# Designing a helical minibinder against RsmD

The binder covered a patch of the bacterial 16S rRNA (guanine(966)-N(2))-methyltransferase RsmD formed by a helix with both acidic and hydrophobic side chains, a neighbouring strand and a loop. The structures were all modelled, so every effect on binding described here is a prediction, not a measurement.

Target sequence: MRVIAGVAKGHKLVKPSGDHIRPTRDRVKEAIFNSLHSYGLINGRTFIDLFSGTGSLGIEALSRGAKSVVFVDNHAEAIDCIMLNVEKLNYGPSSKIQKADAINFLRKEDYFDVALLDPPYKYEHWGKLLKRINAKSIVIESSEPVTLESDWQIIKSQKYGQTNLLIASH

Starting binder, 84 residues: MKKLEEGEEEIKELNYIGHQLRYDPEYREEFFKKGDIEKSLKYAKEYLKYLDEYLKEVGEDADIFYAFQRKNIRILIKILEKKQ

Structure prediction before any mutation:
Amino acid sequence: MRVIAGVAKGHKLVKPSGDHIRPTRDRVKEAIFNSLHSYGLINGRTFIDLFSGTGSLGIEALSRGAKSVVFVDNHAEAIDCIMLNVEKLNYGPSSKIQKADAINFLRKEDYFDVALLDPPYKYEHWGKLLKRINAKSIVIESSEPVTLESDWQIIKSQKYGQTNLLIASH
Amino acid sequence: MKKLEEGEEEIKELNYIGHQLRYDPEYREEFFKKGDIEKSLKYAKEYLKYLDEYLKEVGEDADIFYAFQRKNIRILIKILEKKQ
Repeated sequence: MRVIAGVAKGHKLVKPSGDHIRPTRDRVKEAIFNSLHSYGLINGRTFIDLFSGTGSLGIEALSRGAKSVVFVDNHAEAIDCIMLNVEKLNYGPSSKIQKADAINFLRKEDYFDVALLDPPYKYEHWGKLLKRINAKSIVIESSEPVTLESDWQIIKSQKYGQTNLLIASH
Repeated sequence: MKKLEEGEEEIKELNYIGHQLRYDPEYREEFFKKGDIEKSLKYAKEYLKYLDEYLKEVGEDADIFYAFQRKNIRILIKILEKKQ
């Protein structure tokens, strides 16, 4: 697993042992960031990576010019991995790393330009999550189709194997 | 004194604290307000000793996470000692 583009292109990310942390496939990651780039949603933007895992999505955003990323994961192994990867790439000053439950972490007053939502397989709390998120744009990776309320404008909706990719803005 | 395997969660917690004190001013301010300095310093020194002994035995390249954790715990100790 490596950074696809930007300043850190080609750098290999360290991942923890264990099966609960699943990296985003390169094809899906490229589709996400090509779309975000086309809409001017990367450079200088603030991101939250809510189910960060190894930090792959948030680190890709930083490599491509994001201003800052908040990484959230409730697994100690993921947090340790994110800290290691961020430190190796010198992204410490641009990163905020939080060991927390995604829904419990979110506060309505905390605004982000882009929210990256890649929860575990068969995630069952999309309704609660989407009500709590305060972001201009969202990126959703899901095992099942996710229905958005009508105030979201769909930028991309694509299936990659068993992964549903949905990108939307307000 | 715990074996390294028995203290893995504590080591990860200390590593997290060290990172937060370095990079998160709000976390830093709250941490020093709550008075956890002495406890954190005691545990950081205790687990640093175990990490030093382990990495000396197996080599510093044998476990990238422990080497990283030891580096951050050393920084944590310097931060906490400066504050005292």

Binder helix 1 lay along target Asp80, Met83 and Glu87 and reached the strand at Ile97. Binder helix 4 covered target Leu84 and the loop residue Val14. Each design was made from the best so far, called the baseline, and compared with it. Residues below belong to the binder unless marked as the target's.

## The aromatic side chains of helices 1 and 4

Mutating Tyr23 to Ser and Ile64 to Phe gave a far poorer predicted binder. Tyr23 had hydrogen-bonded to target Glu87 and rested against target Gly92 and Pro93, while Ile64 had touched target Leu84. The variant could not be placed reliably. Serine was probably too short to replace the tyrosine, though the bulkier Phe64 may also have mattered.

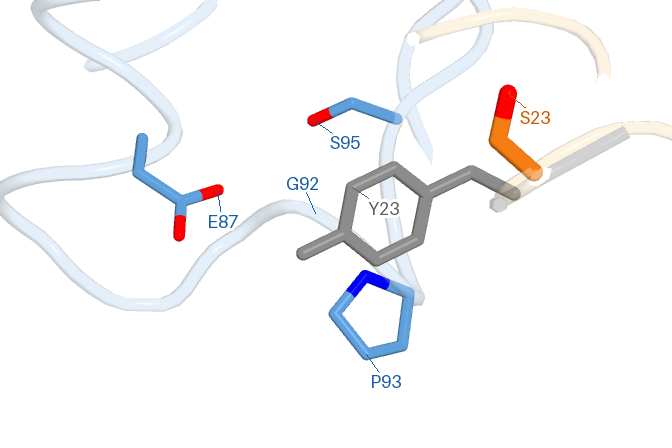
Tyr23 to Ser, overlaid on the baseline pose near target Glu87, Gly92 and Pro93, with the old side chain gray, the new one orange and the target's residues blue. Throughout, dashed lines are the polar contacts of just the one model drawn; some don't hold up in repeat predictions, and the text doesn't count them.

With Tyr16 to Gln and Ile64 to Leu, the design ranked far lower. Tyr16 had lain against target Ile79 and Lys99 and hydrogen-bonded to the strand's backbone. Glutamine offers no flat ring, and leucine branches differently from isoleucine, but without a dependable pose their effects could not be separated.

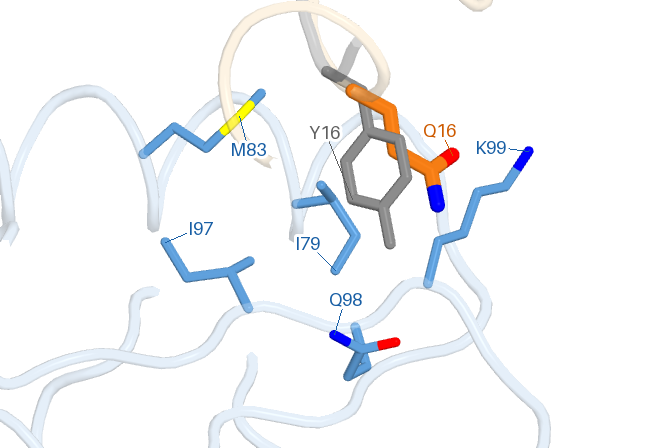
Tyr16 to Gln, overlaid on the baseline pose beside target Ile79, Ile97 and Lys99.

Asn15 to Tyr together with Phe68 to Leu was expected to reduce affinity sharply. Asn15 had hydrogen-bonded to target Asp80 and touched target Met83, and Phe68 had spanned target Met83, Leu84 and Glu87. The binding mode became uncertain, perhaps through crowding at position 15 or thinner hydrophobic cover at 68.

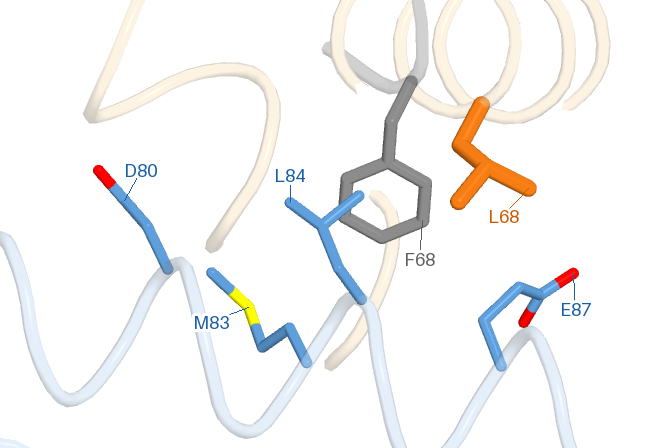
Phe68 to Leu among target Asp80, Met83, Leu84 and Glu87.

The design carrying Tyr16 to Trp and Glu26 to Pro ranked higher. Trp16 traded the tyrosine's contacts for packing against target Met83, whose flexible, sulfur-containing side chain suits a broad aromatic ring. His19 took over the hydrogen bond to target Glu87 from Tyr23. In helix 2, Glu26 had only grazed target Lys96 and Pro26 made no lasting contact, so tryptophan seemed the likelier cause. Both mutations entered the baseline.

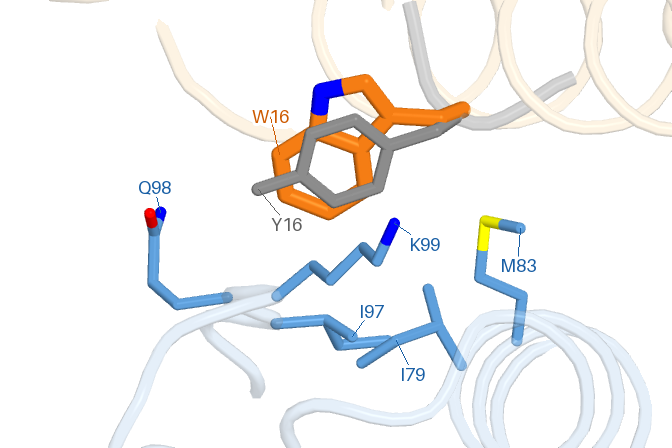
Tyr16 to Trp near target Ile79, Met83 and Ile97.

Trp16 to Arg, Tyr23 to Glu and Phe68 to Tyr were predicted to be very harmful in combination. No trustworthy pose emerged. Arginine removed the ring from target Met83, glutamate would have put a negative charge near target Glu87, and Tyr68 added a hydroxyl to a largely hydrophobic contact. Any of these could have contributed.

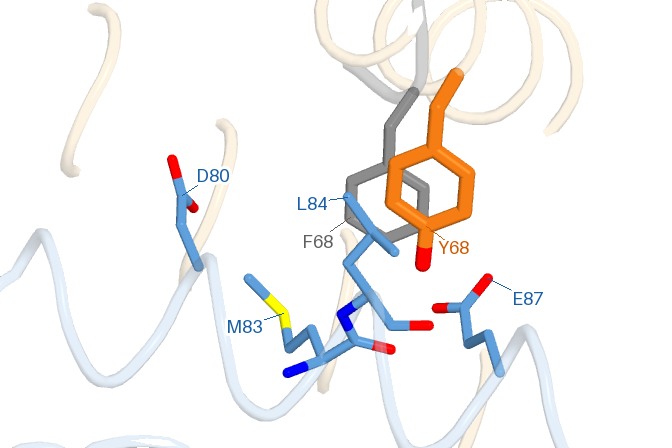
Phe68 to Tyr, overlaid on the baseline pose by target Met83, Leu84 and Glu87.

Combining Glu9 to Asp, Asp24 to Ser and Phe68 to Tyr produced a much poorer predicted binder. Glu9 had only brushed target Ala76, and Asp24, in a loop, had skimmed target Lys96 and Gln98. Phe68 was the most involved of the three, but the pose was unresolved and the loss could not be pinned on it.

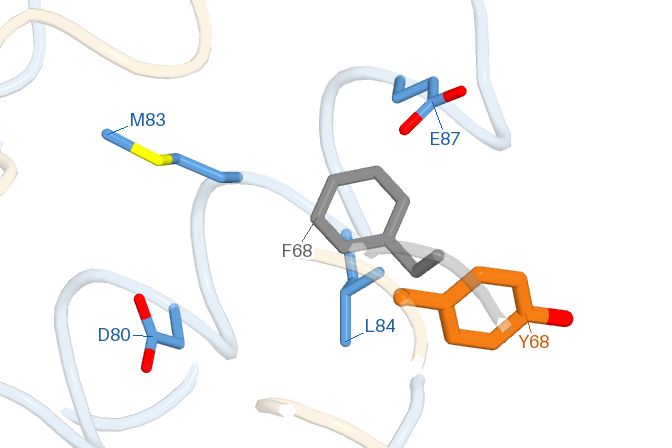
Phe68 to Tyr with target Asp80, Met83, Leu84 and Glu87.

## Around target Asp80, Met83 and Leu84

Lys12 to Arg with Asn15 to Ser was expected to enhance affinity. Arg12 kept the lysine's packing against target Ala76 and Asp80 and added a salt bridge to that aspartate. Ser15 gave up the hydrogen bond to target Asp80 and scarcely reached target Met83. Around target Glu87, Tyr23 regained its hydrogen bond from His19, and Lys71 formed a salt bridge. The gain could have come from either mutation, and both were carried forward.

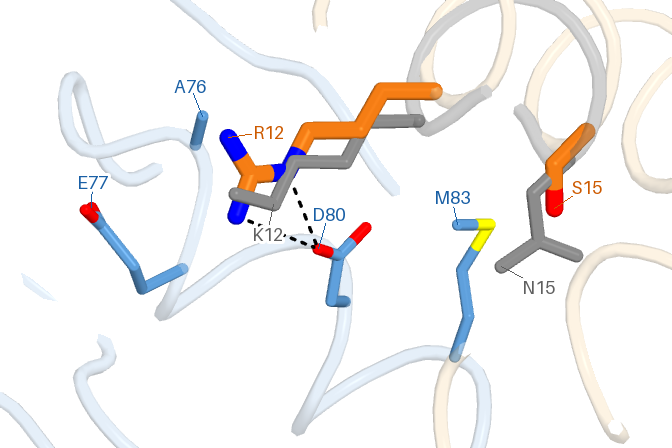
Lys12 to Arg and Asn15 to Ser facing target Ala76, Asp80 and Met83.

After Trp16 to Tyr, Lys34 to Ser and Phe65 to Leu, the design ranked lower. Tyr16 preserved the baseline tryptophan's contact with target Met83 and its hydrogen bond to the backbone of target Ile97, and also touched target Ile79. Position 34 stayed out of the interface. The clearest loss was at position 65, where phenylalanine had covered target Val14, Asp80, Cys81 and Leu84 but leucine reached only the aspartate, suggesting that this hydrophobic patch needed the larger ring.

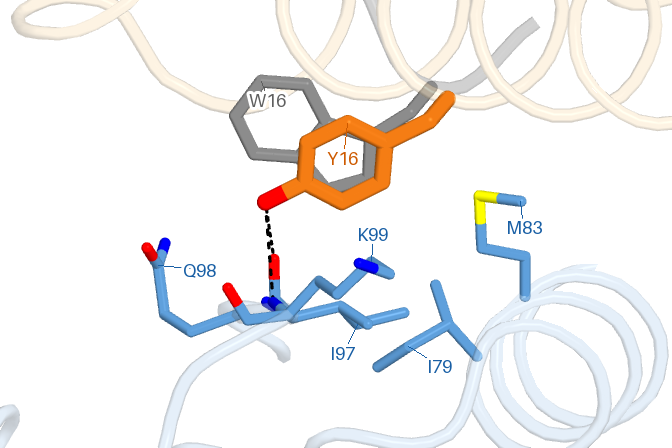
Trp16 to Tyr beside target Ile79, Met83 and Ile97.

Ser15 to Asp plus Phe68 to Val was predicted to be strongly harmful. The short valine retained target Leu84 but lost target Met83 and Glu87, and the Lys71 salt bridge disappeared. Asp15 made fuller contact with target Met83 than serine had, although a carboxylate near the acidic target helix may have been costly.

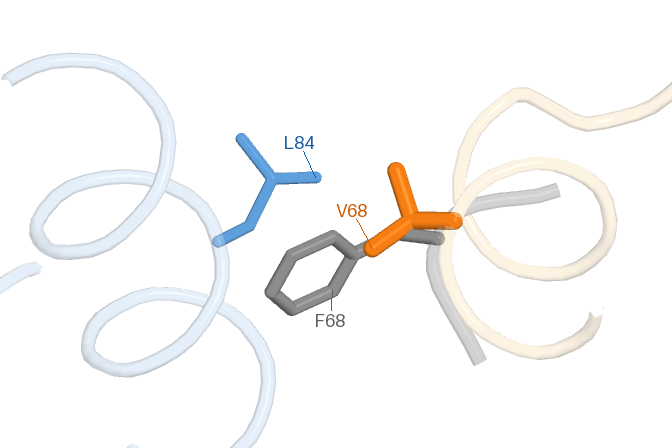
Phe68 to Val at target Leu84, with the old binder overlaid on the new pose.

A design with Arg12 to Glu, Tyr23 to Trp and Asn72 to Ile ranked far below the baseline. Its position on the target was uncertain. Glu12 would have replaced the salt bridge to target Asp80 with repulsion, and Trp23 lacked the hydroxyl suited to target Glu87. Asn72 had made only glancing contact with target Met83.

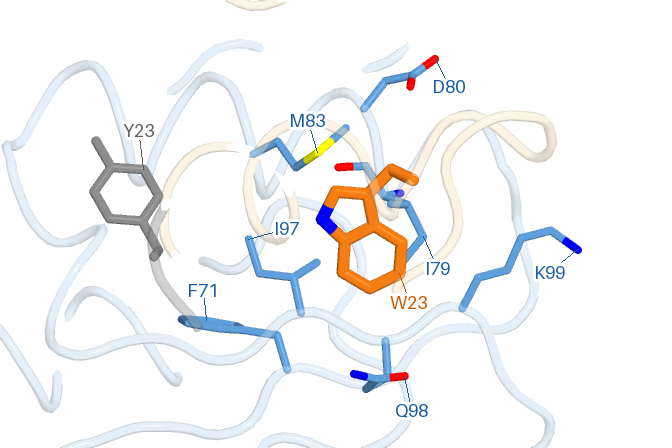
Tyr23 to Trp, overlaid on the baseline pose, with target Ile79, Asp80, Met83 and Ile97 drawn.

Phe68 to Tyr and Asn72 to Met made a poorer predicted binder. Tyr68 met the same target residues as phenylalanine, and position 72 merely swapped a faint contact with target Met83 for one with target Glu87. The contacts did not explain the decline.

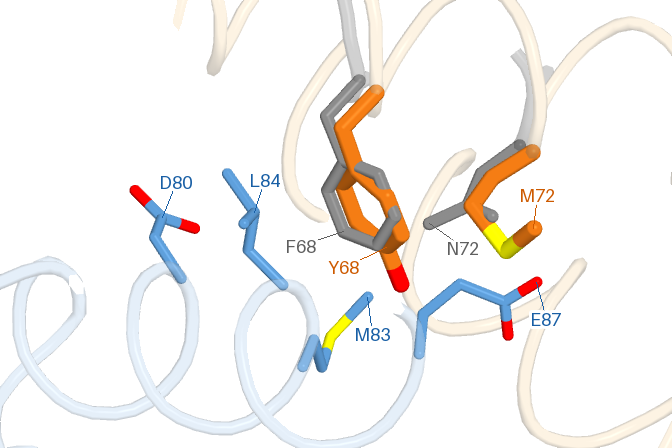
Phe68 to Tyr and Asn72 to Met near target Met83, Leu84 and Glu87.

Trp16 to Gln, His19 to Tyr and Ile64 to Tyr together were expected to reduce affinity greatly. Gln16 lost the bond to the target strand, but touched target Ile79 and Met83 and hydrogen-bonded to target Asp80 and the backbone of target Ala76. Tyr19 matched the histidine's packing against target Met83 and Ile97. Tyr64, however, lost the isoleucine's hold on target Val14 and Leu84. The new polar contacts apparently did not make up for the lost hydrophobic surface.

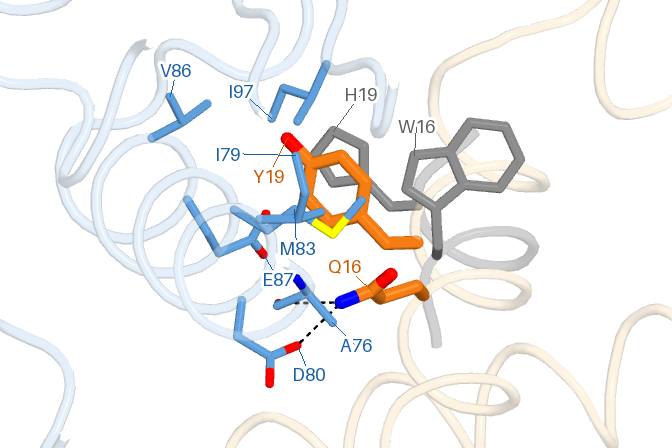
Trp16 to Gln and His19 to Tyr among target Ala76, Asp80, Met83 and Ile97.

## Helix 1 over target Ala76

Arg12 to Ile, Asp24 to Asn and Pro26 to Glu yielded a better predicted binder. Ile12 still lay against target Ala76 and Asp80, so the salt bridge was dispensable in this combination. Glu9 settled against target Ala76 and Phe65 reached target Pro16, although Glu8 came close to the like-charged target Glu77. Asn24 and the restored Glu26 only grazed target Lys96. Closer nonpolar packing may have explained the gain, and all three mutations joined the baseline.

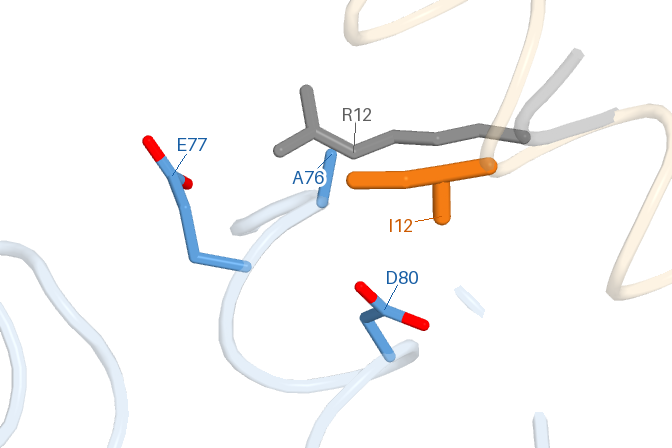
Arg12 to Ile beside target Ala76, Glu77 and Asp80.

The combination of Glu9 to Asp, Ser15 to Gly and Asn24 to Ser ranked lower. The shorter Asp9 hardly reached target Ala76, Ser24 drifted from target Lys96, and the Lys71 salt bridge was lost, although Trp16 gained packing against target Ile97. Gly15 remained marginal at target Met83, and its flexibility may have weakened helix 1.

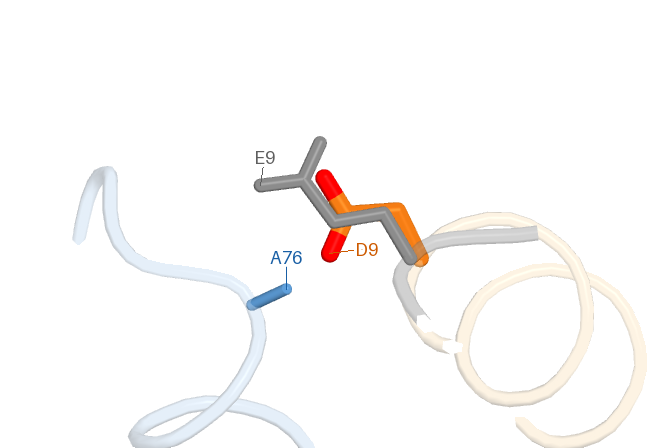
Glu9 to Asp next to target Ala76.

Ile12 to Lys and Trp16 to Tyr, both returns to starting residues, were predicted to be very harmful. Lys12 kept target Asp80, but both it and Glu9 lost their packing against target Ala76. Tyr16 left target Met83 for target Ile79 and Lys99, and its backbone hydrogen bond moved to that lysine. Helix 1 seemed to have lost its close fit, though neither mutation was tested alone.

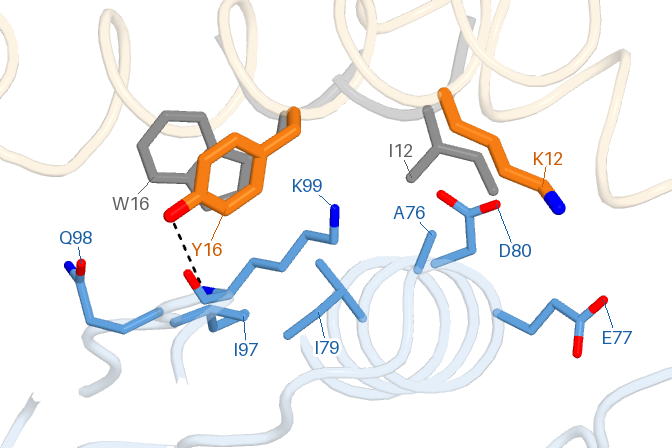
Ile12 to Lys and Trp16 to Tyr near target Ala76, Ile79, Asp80 and Lys99.

## The whole interface

The best design overall carried Lys12 to Ile, Asn15 to Ser, Tyr16 to Trp and Asp24 to Asn. It ranked far higher than the starting binder, and its interface was predicted with confidence.

Final binder: MKKLEEGEEEIIELSWIGHQLRYNPEYREEFFKKGDIEKSLKYAKEYLKYLDEYLKEVGEDADIFYAFQRKNIRILIKILEKKQ

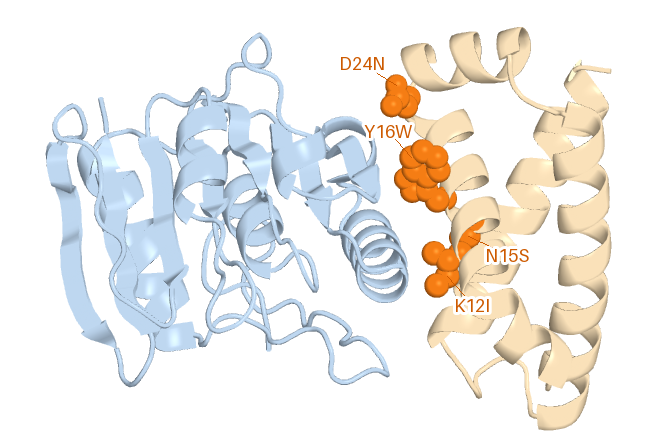
The final complex, with the target pale blue, the binder pale orange and the side chains that differ from the start as orange spheres.

The predictions favored hydrophobic cover along the target helix, edged by polar contacts. On helix 1, that meant Ile12 and Glu9 over target Ala76, a small serine at 15, and Trp16 and His19 against target Met83, with the tryptophan also bonding to the backbone of target Ile97. On helix 4, it meant aliphatic Ile64 and aromatic Phe65 and Phe68 around target Leu84. Arg22, Lys71 and the Tyr23 hydroxyl complemented target Glu87, while Gln69 hydrogen-bonded to target Asp80.

Because mutations always came in groups, the cautions apply less certainly to any single residue. The predictions disfavored designs that shrank the rings at 65 or 68, put tyrosine at 68, replaced Ile64 or Tyr23, removed the aromatic ring at 16, or placed acidic side chains at 12, 15 or 23.